Q: The target is an MmcQ/YjbR family DNA-binding protein from Bacteroidota: MNIEEAREYCLSLKNVTECFPFDDVSLVFKVEGKMFLLLPLDTVEPCVSLKCSTDYIEDLRERYMAVEGAWHFNKKYWNTIYLDRDMPDSEIKHWIHHSYREVIAKLPKKIREAYENE

The starting nanobody is: EVQLVESGGGLVQPGGSLRLSCAASGFTINPNSIIGWVRRAPGKGEELVARLVLRISLTSYADSVKGRFTISADISKNTAYLQMNSLRVEDTAVYYCARYVKRGPPRHGGEKYWGQGTLVTVSS

The predicted pose of the binder on its target:
């Protein structure tokens, strides 16, 4: 997967916006104002940083050379996935969507109801 | 060895237009390039006014210039541009072209190169 495909997938999700809140080269994707993915545009090796449930986060790091603890975020809740290593594109999309859902799960019930079919 | 030479600045009245150019040498503007325009007004810090990410055709602008400024690049001329329309006195600044270099692992942010700048003065 490349950075263009990762960006397109993020923007395909309901009510996703993109911005640069930290620096000039780190593209961030948000839902309801909450960050669920960071895409650095200036790295030689393409990667994303995303939120991951504590149920899976360490297992993914053990299973894939593509997965490590995120460098700029709390490693308890955030993984970095390298897009062109040993994880298939379909599973990368699964973990992007998982991050989006994890962020939505922390929102007030009235807001979360808009995402029941997402 | 990497050089960026800005040009096209000058004196213009409010409401006027200018086109700034940034001629690159020592590297080629290509699909992997990330180009920015930064300005410094007297007594103020730097402001990133425009960014172009060529690989994904992403442009973004500071709120202060949205709808008035347009960033572009011409790969065949190895040159980036900033079209500035509806200029205001507050746009008076030295404008610098910035290039971001790709770096290693994500733990290392990009290295940024600046030109010498071009002065834009917006005054009656």

A: Every structure and every effect on binding discussed here is a computed prediction, not a measurement.

Q: Numbering each chain sequentially, what does R103Y in the binder's CDR3 do?

A: It is predicted to bind more weakly, so the start remains the running best. R103 forms backbone-to-backbone hydrogen bonds with the target's D42 and V44. Tyrosine could in principle keep these, but the variant cannot be placed reliably, leaving the cause unclear.

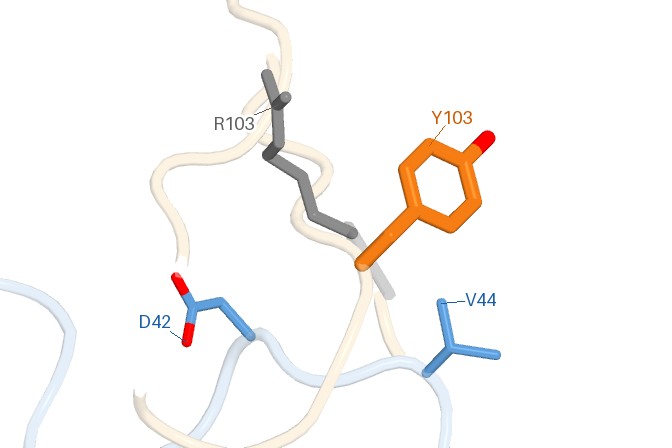
R103Y beside target D42 and V44, with the old side chain gray, the new one orange and target residues blue. The close-ups each come from a single predicted structure, whose polar contacts are dashed; the discussion ignores those that don't recur across predictions.

Q: And R103W?

A: This is expected to be a far weaker binder and is dropped. Again no dependable complex emerges. Both results suggest that an aromatic ring is unwelcome where the two backbones pair.

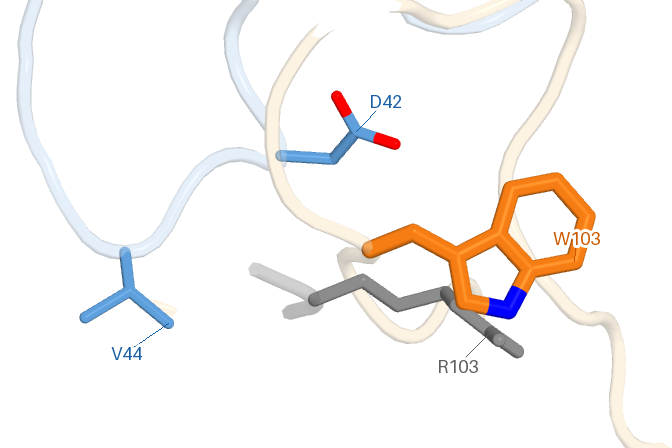
R103W overlaid on the earlier pose, with target D42 and V44.

Q: What about R51Y in CDR2?

A: The modelled interaction gets much weaker, so R51 stays. Arginine lies against target F20 and D24, forming a salt bridge with D24 and a hydrogen bond to its backbone. The variant's placement is uncertain, but a neutral ring probably suits this acidic spot poorly.

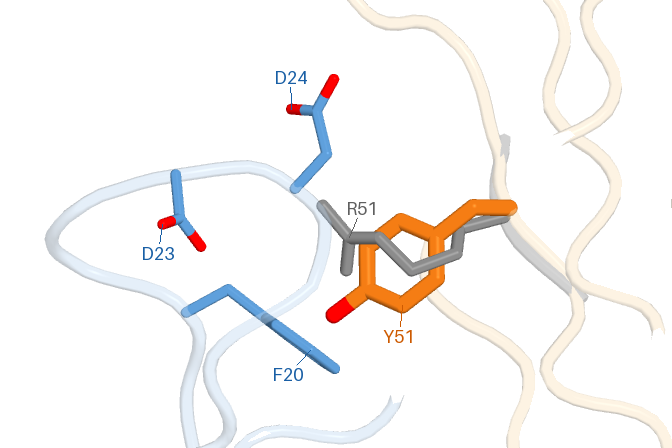
R51Y overlaid on the earlier pose, with target F20, D23 and D24.

Q: How does Y100H in CDR3 fare?

A: It is predicted to bind far worse and is discarded. Y100 hydrogen-bonds to target D24 and rests against D24 and V25. Histidine gives no trustworthy arrangement, perhaps because it is too short to do both jobs.

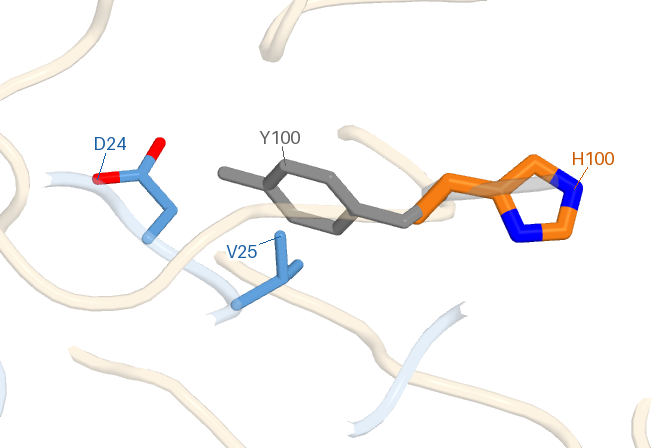
Y100H overlaid on the earlier pose, with target D24 and V25.

Q: What happens with P31R in CDR1?

A: This swap is expected to enhance affinity and gives the new running best. Proline has no consistent contact with the target, whereas arginine forms a salt bridge with E4 on a target helix. That added charge pair likely explains the gain.

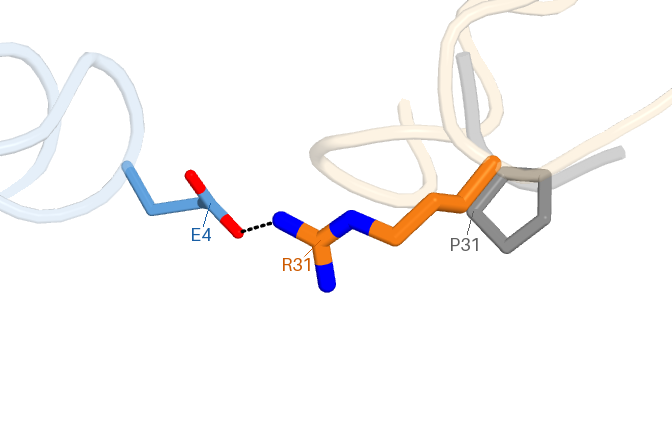
P31R with target E4.

Q: On that background, what does R51K do?

A: It is predicted to bind worse, so arginine is kept. Lysine preserves the contacts R51 makes in this design, touching target F20 and D24 and hydrogen-bonding to the D24 backbone. Local contacts therefore don't explain the drop, though elsewhere binder R31 loses its salt bridge to target E4.

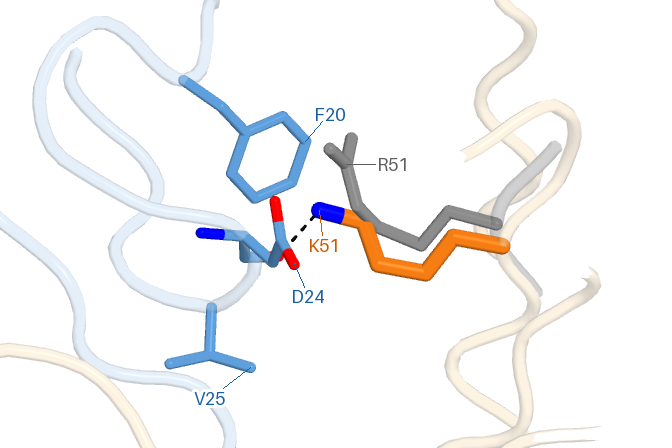
R51K with target F20, D24 and V25.

Q: And I56L in CDR2?

A: It is predicted to bind more tightly and becomes the running best. Isoleucine sits against target I3 and E4, while leucine also reaches R7 and L41. Branching farther from the backbone seems to let the same hydrophobic bulk fit this surface more fully.

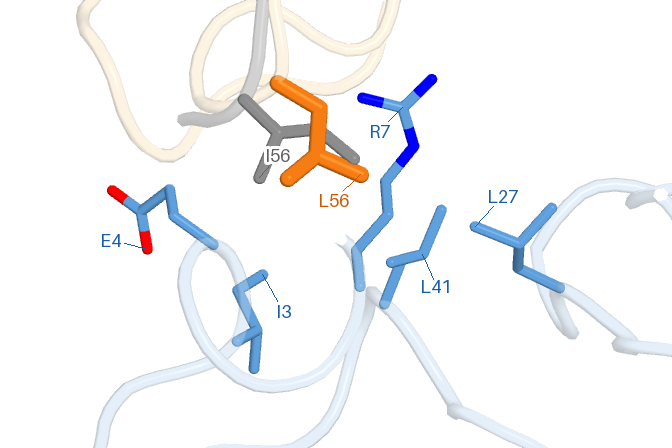
I56L with target I3, E4, R7, L27 and L41.

Q: What comes of G110D in CDR3?

A: It is expected to reduce affinity sharply, so glycine stays. G110 only grazes target D42. Aspartate contacts target V25 but brings its negative charge near D24, and repulsion is a likely cost. Binder R51 regains the salt bridge to D24 it has in the starting design, but binder I34 and R103 stop packing against D42, and P106 loses contact with target W71.

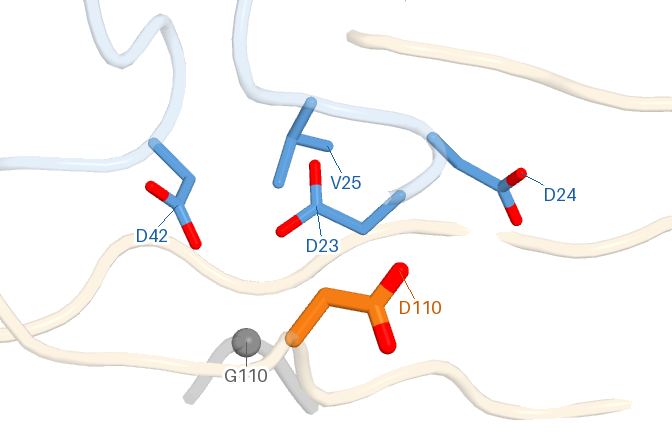
G110D with target D23, D24, V25 and D42.

Q: How about K102S in the same loop?

A: The modelled interaction gets far weaker, and the swap is dropped. Lysine lies along target D42 and hydrogen-bonds to the L41 backbone, while serine only bonds to the D42 backbone. Binder R103 also loses the packing and salt bridge it has with D42 in the running best. New contacts from binder R51, R107 and G110, to target D24, H72 and D42 respectively, apparently fail to compensate.

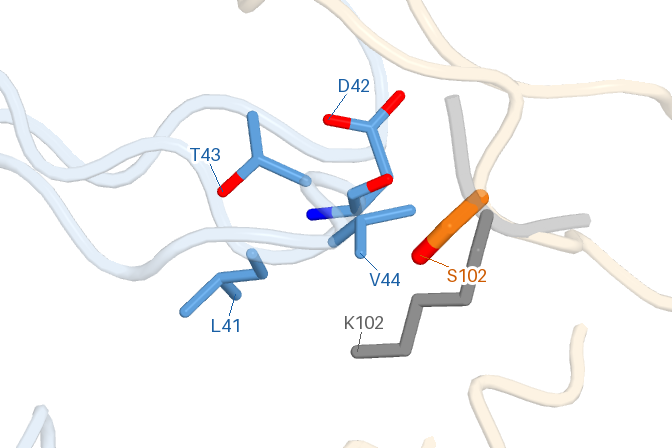
K102S with target L41, D42, T43 and V44.

Q: What does the trial of R107Y, also in CDR3, show?

A: Predicted binding is about the same, and the running best stands. Arginine rests on target W71, whereas tyrosine just brushes H72, and binder I34 and R103 lose packing against target D42. Arginine's contact with W71 thus appears dispensable.

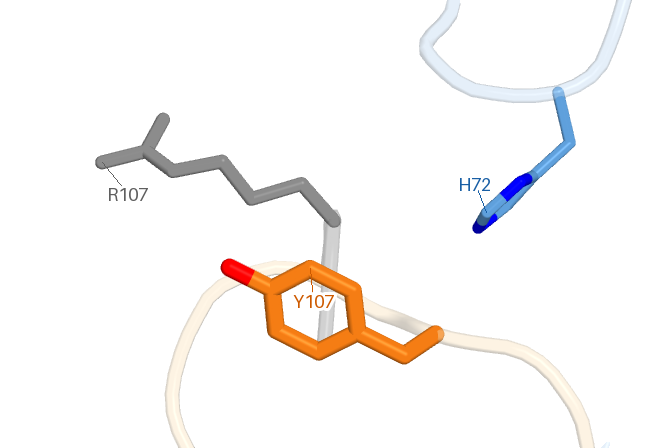
R107Y with target H72, the old binder overlaid on the new pose.

Q: Back in CDR2, what about L56D?

A: This is expected to be a much weaker binder, so leucine remains. Its contacts with target I3, E4, R7 and L41 give way to a complex too uncertain to interpret. A short, charged side chain plausibly fits badly beside hydrophobic I3 and L41 and acidic E4.

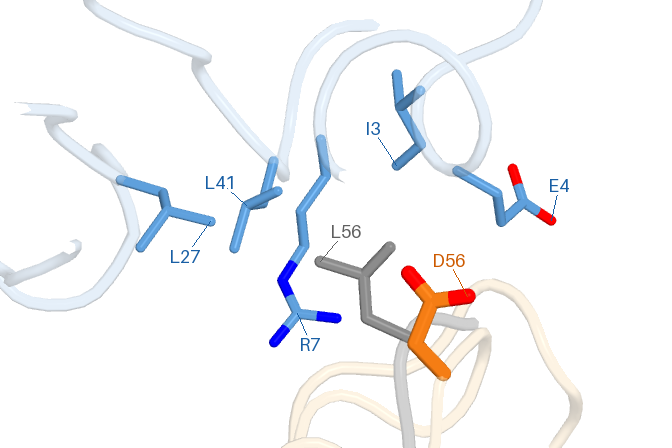
L56D overlaid on the earlier pose, with target I3, E4, R7, L27 and L41.

Q: And Y100N?

A: It is predicted to bind far more weakly and is set aside. No reliable placement emerges. Asparagine can form hydrogen bonds but, like histidine, probably lacks tyrosine's reach toward target D24 and its broad surface against V25.

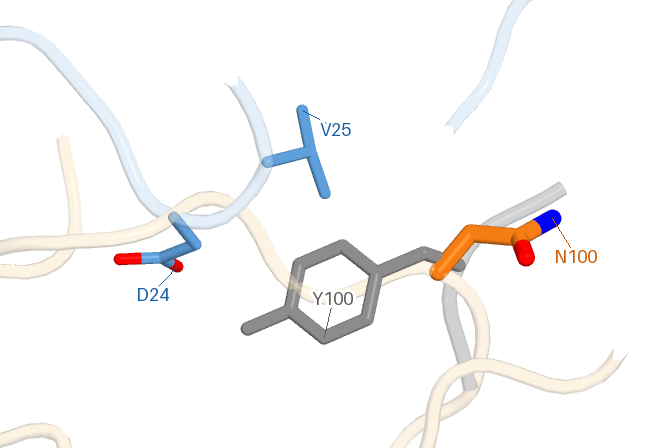
Y100N overlaid on the earlier pose, with target D24 and V25.

Q: What does G109K in CDR3 do?

A: The modelled interaction gets stronger, making this the running best. Neither glycine nor lysine touches the target consistently, and binder P106 loses contact with target W71, so the contacts don't explain the gain. Longer-range attraction to the acidic surface or a less flexible loop might contribute.

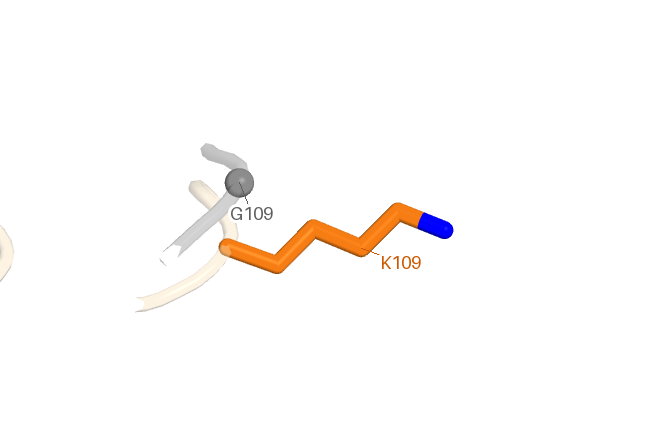
G109K, with no target residue close enough to draw.

Q: How does R55Y in CDR2 turn out?

A: It is expected to reduce affinity greatly, so R55 stays. Arginine touches target I3 and E4 and forms a salt bridge with E4. Tyrosine keeps only the I3 contact, and binder R31 loses its own bridge to E4. Losing both charge pairs is the probable cause.

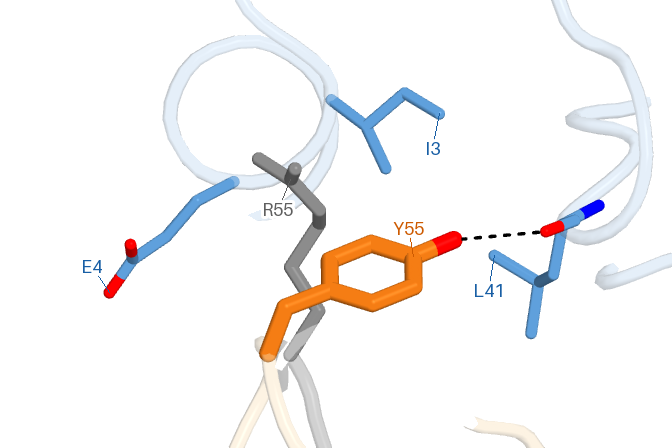
R55Y with target I3, E4 and L41.

Q: What about K102S now that the binder carries K109?

A: It is again predicted to bind far worse and is rejected. The hydrogen bond to target L41 and the packing against D42 disappear, leaving serine only skimming D42, T43 and V44.

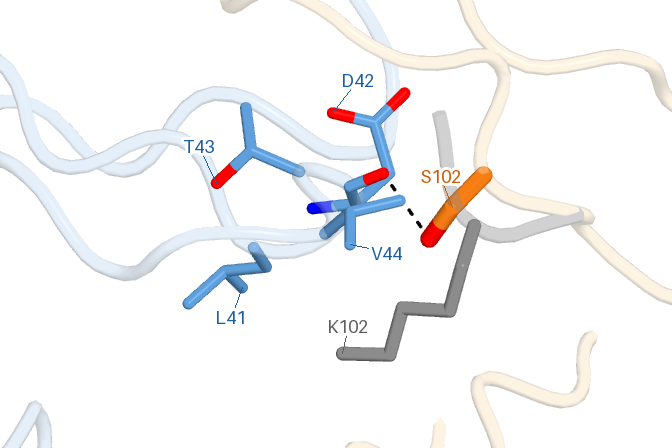
K102S in the K109 design, with target L41, D42, T43 and V44.

Q: What happens with Y100R?

A: This is expected to be a far weaker binder and is dropped. Tyrosine hydrogen-bonds to target D24 and lies against D24 and V25, while the arginine variant settles into no dependable arrangement. Arginine has both length and positive charge, so tyrosine's particular shape and hydroxyl seem to be what counts.

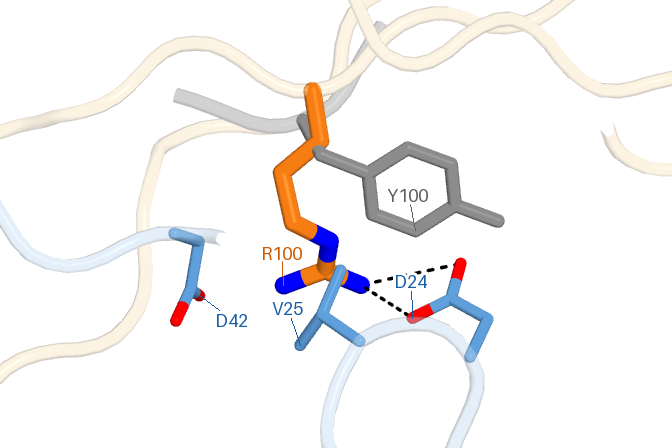
Y100R with target D24, V25 and D42.

Q: And K102L?

A: Expected affinity is essentially unchanged, so the running best keeps lysine. Leucine gives up the charge and the hydrogen bond to target L41 but still lies against D42. Set beside serine, this suggests that enough bulk to pack matters more here than charge.

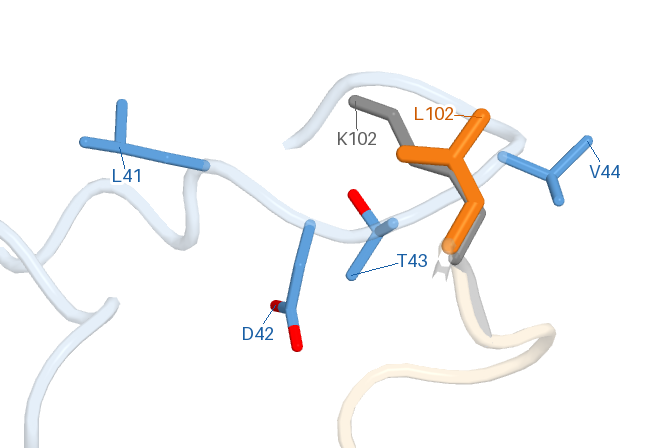
K102L with target L41, D42, T43 and V44.

Q: Which design comes out best overall?

A: It carries P31R, I56L and G109K, has a confidently modelled interface and is predicted to bind far more tightly than the start: EVQLVESGGGLVQPGGSLRLSCAASGFTINRNSIIGWVRRAPGKGEELVARLVLRLSLTSYADSVKGRFTISADISKNTAYLQMNSLRVEDTAVYYCARYVKRGPPRHKGEKYWGQGTLVTVSS

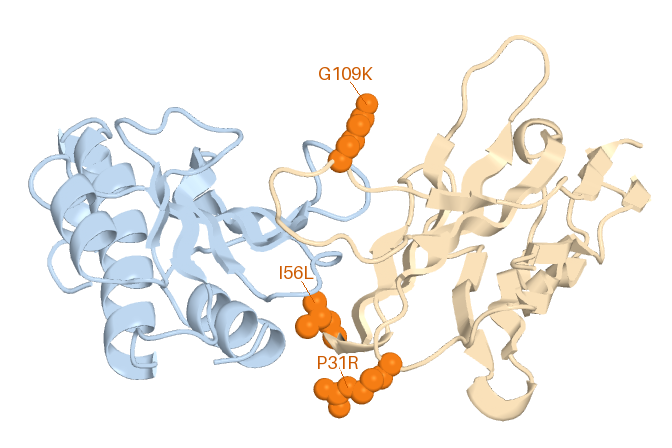
The final complex, with the target pale blue, the binder pale orange and side chains that differ from the start as orange spheres.

Q: What does this target want from a binder?

A: The predictions favor arginines facing its acidic residues: binder R31 and R55 at target E4, R51 at D24, and R103 at D42, where the backbones also pair. They favor tyrosine at binder position 100 against target D24 and V25, leucine at 56 against target I3, E4, R7 and L41, and a side chain at 102 large enough to pack against D42. Lysine at binder position 109 helps without steady contact, and 107 tolerates tyrosine. The predictions disfavor aromatic replacements at binder positions 51, 55 and 103, lysine at 51, serine at 102, aspartate at 56 or 110, and every substitute tried for Y100.